Engineer: What does the starting design look like on its target? It is a 92-residue minibinder against 2-hydroxychromene-2-carboxylate isomerase from Burkholderiales.

Target: MSGSLDFFYYFGSTYTYLSVMRIEQFEASTGITVKWRPFHVGAVLTEHPFLGKDAKTRYMWRDIERRAARHGLDWNGIPPYPIDRSTLPGRIAVLAEADGWGADFTKAAYRAWFLQHQDIWEPAILHDLLQDLGQNAAAIIAGADAQDARQAFIANTEMAKQAGVIGAPSFVWNGEVFWGDDRMEEAFEWAQSHGAMPTQDPLLLGSTGRQGDLRMPAA

Starting design: SDEVTIEEGENSAVARIGDLSVRVTADPASGTATVEIEAPDVDPETVEKLREYAERFVEAVLKAAATNPAVRHMRPGNKAEWILDILLLEAR

The two are predicted to dock like this:
């Protein structure tokens, strides 16, 4: 039974900010349930999409700024980038999603990074974010280091690979992969129009995206 | 079964689990990094692609951290663990 749109994302992906801040309005307007799936984008990439590509990186930040404005999202200049260096935020997000607040954590982390220019890969920053969400920050950070949290994060990553995810953000409905923030609305439209589907060839679907061809996820 | 262990030095770190290990060494003077991987059950071509990707990524993060006061202390161990997590998936 198809029951949810899998939202695969990685802390460190830049266009993901746009999706993190917008996805819940589509969940509400369509009734399609979103599953927040942090994953290790490094497992699906063969090179960093922006390193050594100064012009592409400048374009990316200008493009995100324009799209943030288009969508009425806050923008406070270019955040520190790239500074992702651990999977700790993603392992916390797995625990948060299991307890029903993965969206709240992810939005808090992306606001801290994009708008406050904070280093969300620093455990002290994550501690403060979790406290502000009313959570037991020390217990959650300790739990994120446990093997169960690592295995759950790895399971999301394996799920992304098996589905044919090639970057972040990605949206998956019954084997149909949509890559990029600029494909998010289409993913919800697809989900509304399609029940259970035979597995689609991810290369045919992912390779035709207008934003996906030029935009590689930050990671 | 096994637990991840991380041994951190000032400019280097090693992350291990079972017979998998990752060493990250940074050279602040040259702005370069090296990544050494032991992963006997992972395809050597996959290991080499990951090693090269990880080295470029560590160098970029070090450069960004050096120019951004919001970024606190960079630790090679974070990237060693980041790489090790990929190796765990590939070794399965």
């Amino acid at each position: 039974m198809s029951g949810s749109l899998d939202f695969f994302y990685y802390f460190g992906s830049t266009y993901t900010y746009l999706s993190v801040m917008r996805i819940e309005q589509f969940e509400a307007s369509t009734g399609i349930t979103v599953k927040w799936r942090p994953f290790h984008v490094g497992a699906v990439l063969t090179e960093h999409p922006f390193l050594g590509k100064d012009a592409k990186t400048r374009y990316m930040w200008r493009d995100i700024e324009r799209r943030a404005a288009r969508h009425g999202l806050d923008w406070n200049g270019i955040p520190p980038y790239p500074i992702d260096r651990s999977t700790l935020p993603g392992r916390i997000a797995v625990l948060a999603e299991a307890d029903g607040w993965g969206a709240d954590f992810t939005k808090a982390a992306y606001r801290a990074w994009f708008l406050q220019h904070q280093d969300i890969w620093e455990p002290a920053i994550l501690h403060d974010l979790l406290q502000d969400l009313g959570q037991n920050a020390a217990a959650i950070i300790a739990g994120a280091d446990a093997q169960d949290a690592r295995q759950a994060f790895i399971a999301n990553t394996e799920m992304a690979k098996q589905a044919g995810v090639i970057g972040a953000p990605s949206f998956v409905w019954n084997g149909e992969v949509f890559w990029g923030d600029d494909r998010m609305e289409e993913a919800f439209e697809w989900a509304q129009s399609h029940g259970a589907m035979p597995t689609q060839d991810p290369l045919l679907l992912g390779s035709t995206g207008r934003q996906g061809d030029l935009r590689m996820p930050a990671a | 079964s096994d637990e991840v262990t991380i041994e951190e030095g000032e400019n280097s770190a090693v992350a291990r689990i079972g017979d998998l290990s990752v060493r990250v060494t940074a050279d602040p003077a040259s702005g370069t990094a090296t990544v050494e991987i032991e992963a006997p059950d992972v395809d050597p071509e996959t290991v080499e692609k990951l090693r090269e990707y990880a080295e470029r990524f560590v160098e970029a993060v070090l450069k960004a951290a050096a120019t951004n006061p919001a970024v606190r202390h960079m630790r090679p161990g974070n990237k060693a663990e980041w790489i090790l997590d990929i190796l765990l998936l590939e070794a399965r």

Analyst: Every structure and binding outcome here is computed, with nothing measured. The binder rests mainly on two helices. In helix 1, Y53, F57, A60 and A64 lie against target loops around H48, L51 and P82. In helix 2, W82 and I86 cover the target's H40 and G42, while L88 and L89 meet its I154. That helix also sets E81, D85 and E90 against positive residues of the target: R91, R150 and K161.

Engineer: That is our working design, then. Can a mutant with A to D at position 64 and L to V at position 88 out-bind it?

Analyst: No, it is predicted to tie. Aspartate in helix 1 gives up alanine's contact with the target's P82, and the shorter valine in helix 2 only grazes its I154. Neither contact seems essential, and neither substitution is kept.

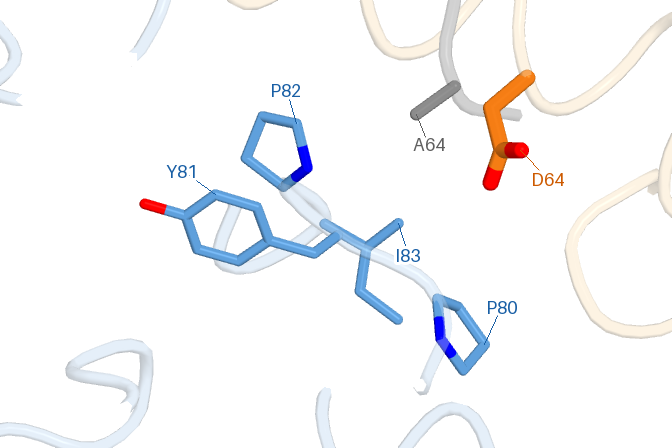
A to D at binder position 64 near target P80, Y81, P82 and I83, with the old side chain gray, the new one orange and target residues blue. Here and below, any dashes link polar atoms that lie close in one sampled model; some don't hold up in repeat predictions, and the text doesn't count them.

Engineer: Sort A to V at position 60 with E to R at position 90: stronger binder, weaker binder or no change?

Analyst: A much weaker binder, as modelled. Valine keeps alanine's contact with target L51 and adds P82. Arginine loses glutamate's salt bridge to target K161, and the binder's I86 comes off target A43. Putting a positive charge near lysine plausibly hurts, though valine's bulk may contribute.

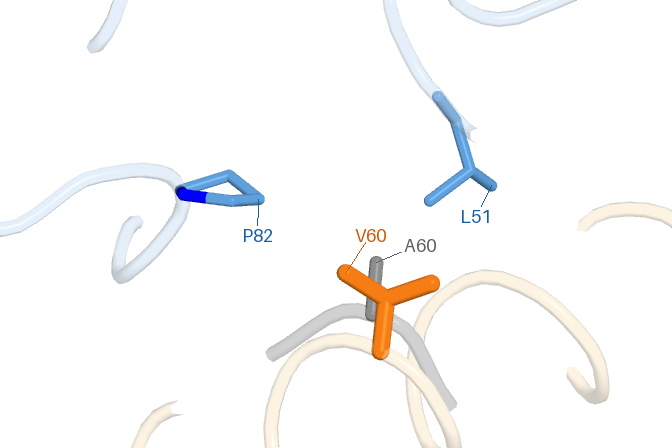
A to V at position 60, with target L51 and P82.

Engineer: Does N to I at position 68 with D to E at position 85 impair binding?

Analyst: Yes, predicted binding is severely impaired. In the working design, loop residue N68 touches target P80, while D85 hydrogen-bonds to target T87 and pairs with its R150. The mutant cannot be placed reliably, so there are no new contacts to explain the loss.

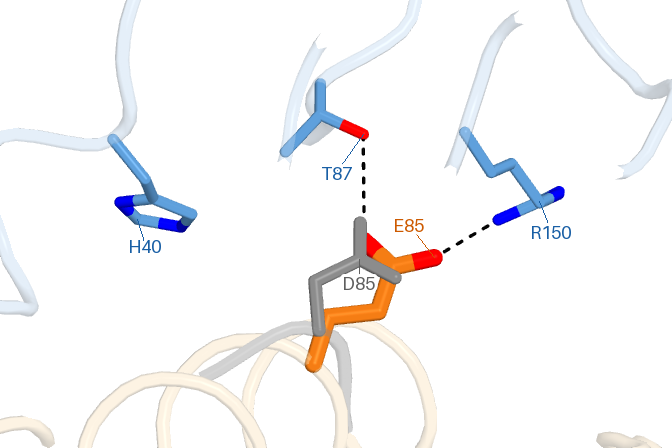
D to E at position 85, with target H40, T87 and R150.

Engineer: Can W to F at position 82 beat the working design?

Analyst: No, the prediction is a tie, so tryptophan stays. Phenylalanine lacks the ring NH for a hydrogen bond to target Y10, and the binder's M74 and K79 lose their hold on the target loop around R85. Still, the new ring covers target H40, V41 and G42, and the backbone bond to H40 survives. An aromatic face may be the main need here.

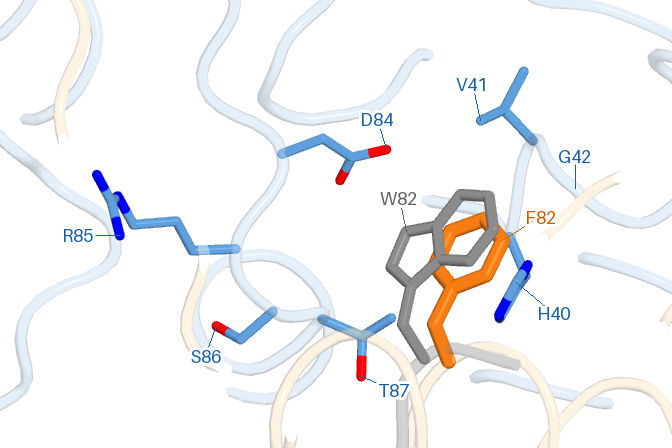
W to F at position 82, with target residues including H40, V41, G42 and R85.

Engineer: Stronger, weaker or unchanged: D to E at position 85 with E to D at position 90?

Analyst: Predicted weaker. Both acids keep their target partners, T87 and R150 for position 85 and K161 for position 90, though the binder's A64 leaves target P82. The contacts explain little, but side-chain length may matter even when charge is conserved.

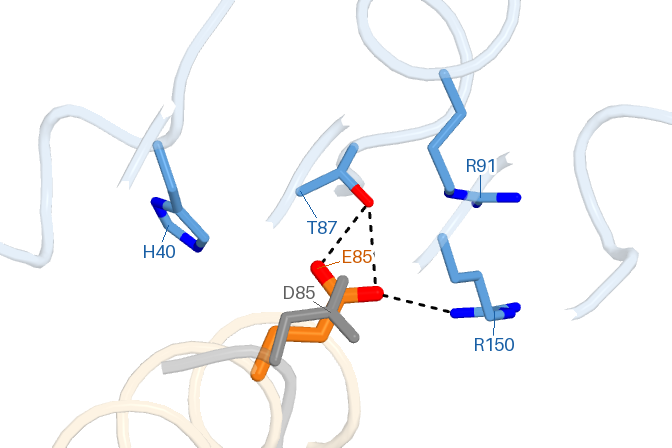
D to E at position 85, with target H40, T87, R91 and R150.

Engineer: Does E to H at position 81 harm binding?

Analyst: Yes, the computed loss is large. This helix 2 glutamate forms salt bridges with the target's R91 and R150. Histidine, usually neutral, manages only a hydrogen bond to R150, which suggests that these arginines need a negative partner.

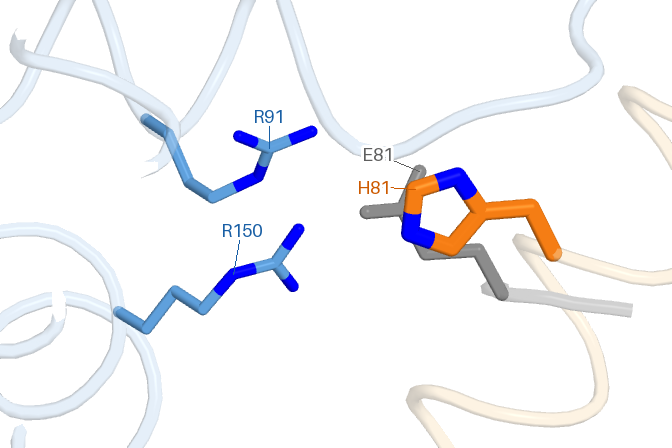
E to H at position 81, with target R91 and R150.

Engineer: Can F to V at position 57 out-bind the working design?

Analyst: No, it is predicted to fall far short. Phenylalanine reaches from helix 1 to target H48, L51, P82 and D84, whereas the mutant has no dependable bound arrangement. Valine is probably too short to span those loops, and its branching is less suited to a helix.

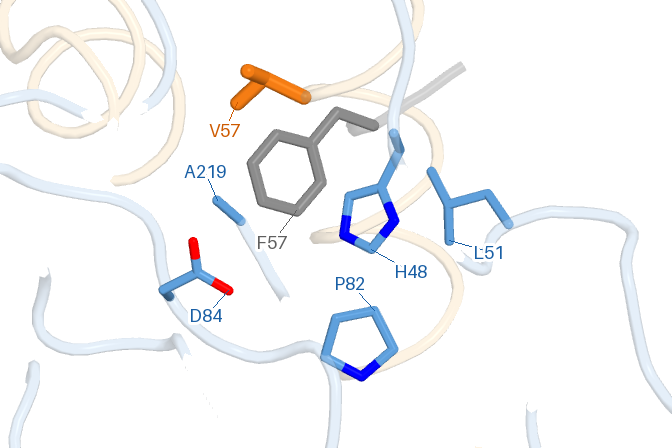
F to V at position 57, with the mutant laid onto the earlier design's pose near target H48, L51, P82 and D84.

Engineer: Which bin takes R to E at position 56 with L to R at position 89: stronger, weaker or no change?

Analyst: Weaker, by a wide predicted margin. R56 only brushes target L51, but L89 nestles against the target helix at I154, T157 and E158. The mutant's placement is uncertain. Trading that nonpolar packing for a charge is a plausible cause, though the charge reversal at 56 could also matter.

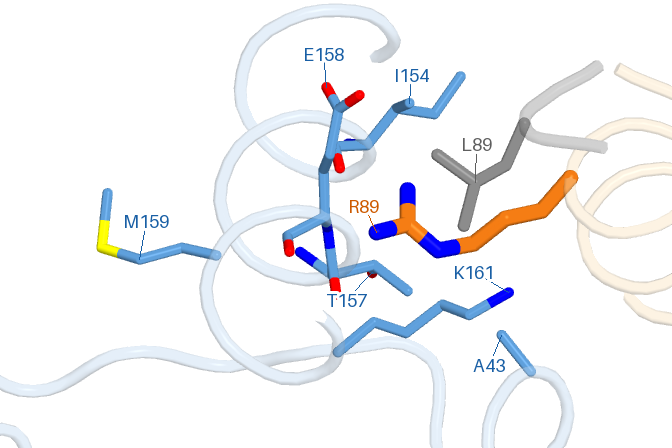
L to R at position 89, with the mutant laid onto the earlier design's pose near target I154, T157, E158 and K161.

Engineer: Is binding impaired by D to M at position 85 with L to Y at position 89?

Analyst: Yes, heavily in the prediction, and no trustworthy pose emerges. Methionine cannot replace aspartate's salt bridge to target R150, and tyrosine may be too large for leucine's place beside target I154. Their effects cannot be separated.

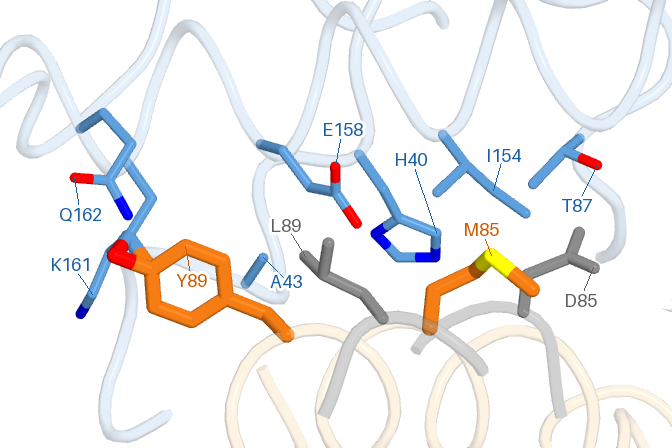
L to Y at position 89 and D to M at position 85, with target residues including T87, I154 and E158.

Engineer: Can R to Y at position 75 with E to Q at position 81 outdo the working design?

Analyst: No, its modelled binding falls short. Position 75, in a loop, makes no lasting target contact either way. Glutamine has glutamate's shape without its charge, and merely skims target R91 and R150. The binder's K63 gains a salt bridge to target D54, while its A64 loses target P82. As with histidine, the missing charge at 81 is the likely problem.

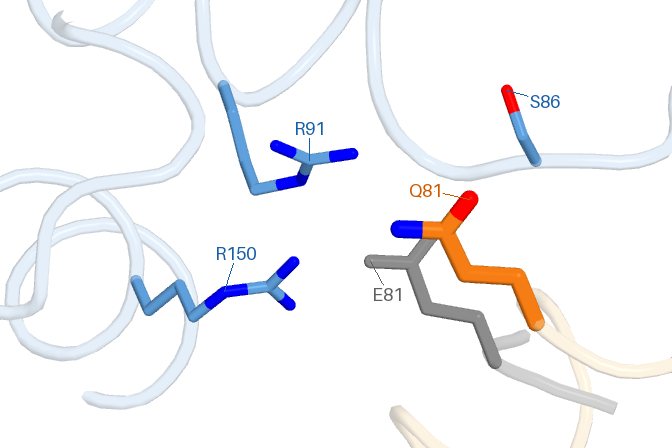
E to Q at position 81, with target S86, R91 and R150.

Engineer: Sort A to S at position 60: stronger, weaker or no change?

Analyst: No change is predicted, and alanine stays. Serine sits against target L51 as alanine does, although the binder's A64 slips off target P82. A small polar side chain appears tolerable here.

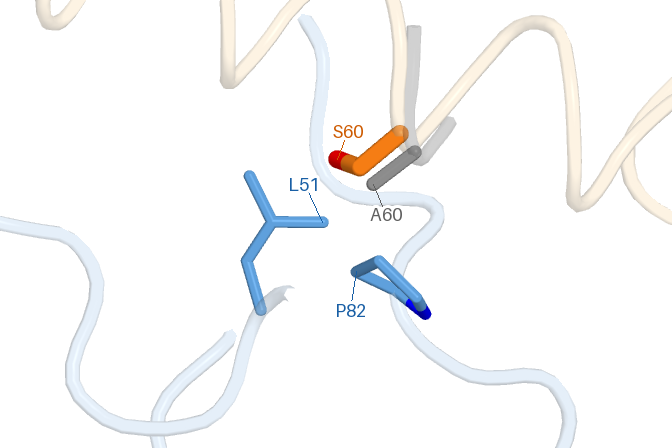
A to S at position 60, with target L51 and P82.

Engineer: Does F to Y at position 57 with A to N at position 70 impair binding?

Analyst: No, it improves predicted binding, and both substitutions enter the working design. Tyrosine stays against target H48 and gives up packing with L51 and P82, but hydrogen-bonds to the target's D84. In the binder's loop, alanine hardly reaches the target, whereas asparagine hydrogen-bonds to the backbone of target H117. Either new bond, or both, could explain the gain.

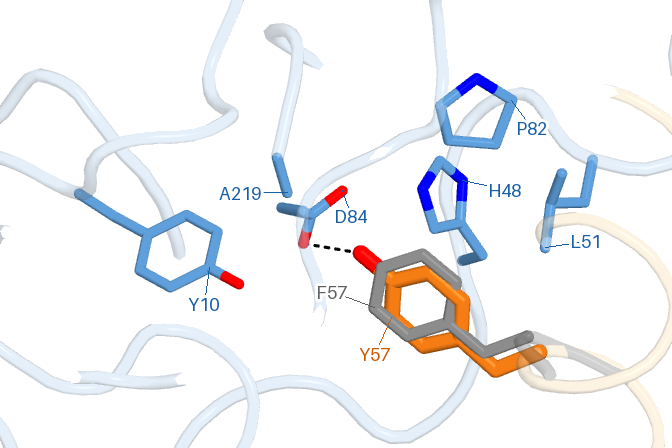
F to Y at position 57, with target residues including H48, L51, P82 and D84.

Engineer: Can I to Y at position 86 out-bind this updated design?

Analyst: No, it is expected to fall short. Tyrosine covers the same target patch as isoleucine, H40, G42 and A43. However, the binder's W82 loses its bond to target Y10, and its E81 comes near the like-charged target D145. The larger ring may shift how helix 2 sits.

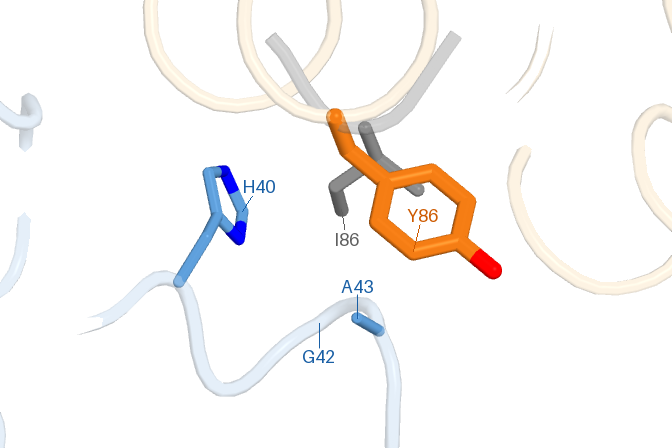
I to Y at position 86, with target H40, G42 and A43.

Engineer: Where does W to L at position 82 belong: stronger, weaker or unchanged?

Analyst: Far weaker, by prediction. Leucine keeps the backbone bond to target H40 but loses target Y10 and G42. Phenylalanine also lacks the Y10 bond yet ties in the earlier design, so the likelier cost is losing a flat ring over G42, where the absence of a side chain exposes the target's backbone.

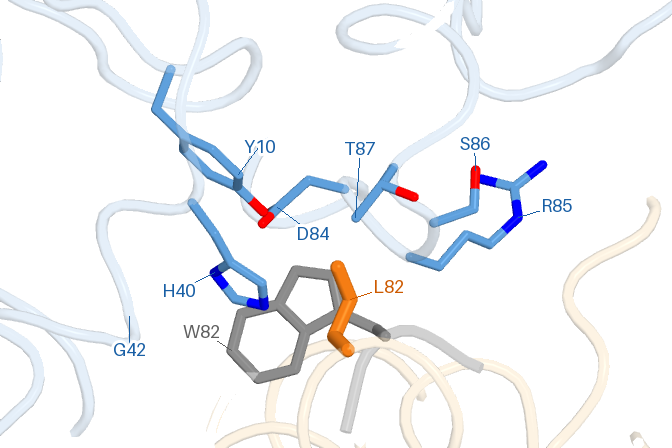
W to L at position 82, with target residues including Y10, H40, G42 and R85.

Engineer: Does T to R at position 67 hurt binding?

Analyst: No, computed binding improves, and arginine joins the working design. Threonine in helix 1 has no stable target partner, while the longer, positive arginine forms a salt bridge with target D54. The binder's Y53 also gains a hydrogen bond to the backbone of target G42, and its V61 meets target L51. In exchange, binder Y53, N68 and N70 lose contacts with target H48, P80 and H117 respectively. The gain may reflect both the charge pair and this resettling.

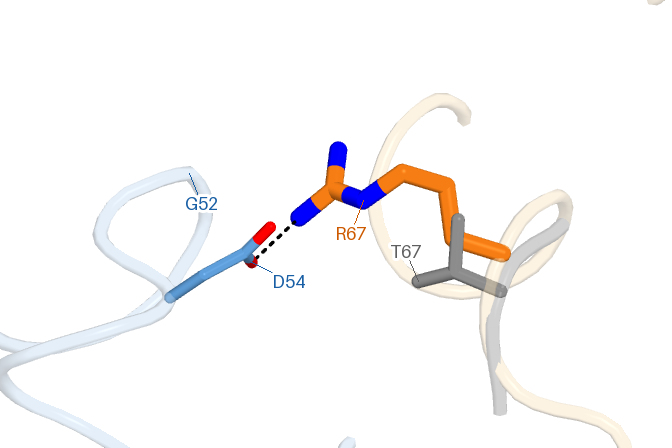
T to R at position 67, with the old binder laid onto the new pose near target G52 and D54.

Engineer: Can N to H at position 78 with I to Y at position 86 beat that design?

Analyst: No, it falls far short in the prediction. In helix 2, histidine keeps target R85 and trades S86 for W121, while tyrosine covers isoleucine's patch. The binder's D85 gains a salt bridge to target R91, but its Y53 and W82 lose their hydrogen bonds to target G42 and Y10. Crowding at 86 again seems plausible, though histidine's share is unknown.

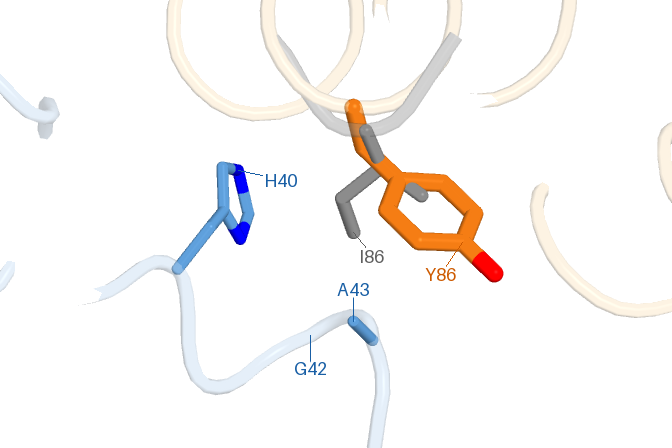
I to Y at position 86, beside target H40, G42 and A43.

Engineer: Which design is best overall?

Analyst: The one carrying F to Y at position 57, A to N at position 70 and T to R at position 67. It is predicted to bind far better than the start, with a confidently modelled interface.

Final design: SDEVTIEEGENSAVARIGDLSVRVTADPASGTATVEIEAPDVDPETVEKLREYAERYVEAVLKAAARNPNVRHMRPGNKAEWILDILLLEAR

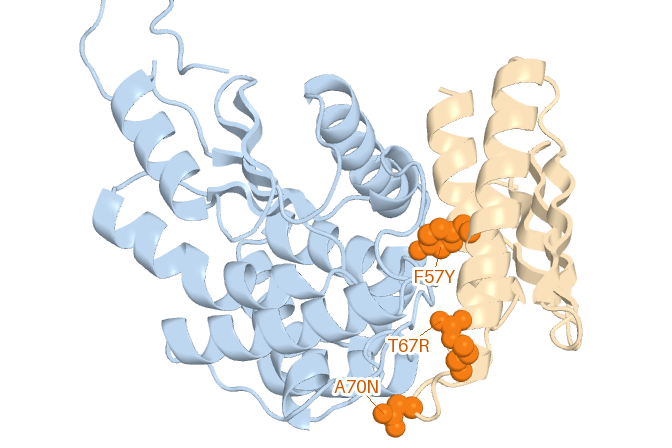
The whole final complex, with the target pale blue, the binder pale orange and the side chains that differ from the start as orange spheres.

Engineer: What does this target want from a binder?

Analyst: On helix 2, the predictions favor acids facing the target's positive residues: E81 for R91 and R150, D85 for R150 and the nearby T87, and E90 for K161. They also favor an aromatic ring at binder position 82 and isoleucine at 86 over target H40 and G42. Leucine at 89 appears to suit target I154, though the evidence at 85, 89 and 90 comes only from paired substitutions.

On helix 1, they favor an aromatic at 57 against target H48, probably a small residue at 60, and arginine at 67 reaching target D54. Y57 and N70 are favored as a pair, although their new hydrogen bonds do not persist in the final model. The predictions argue against neutralizing position 81, replacing the rings at 57 or 82 with smaller aliphatic side chains, or putting bulky tyrosine at 86, and they suggest caution in changing the length or charge of the acids at 85 and 90.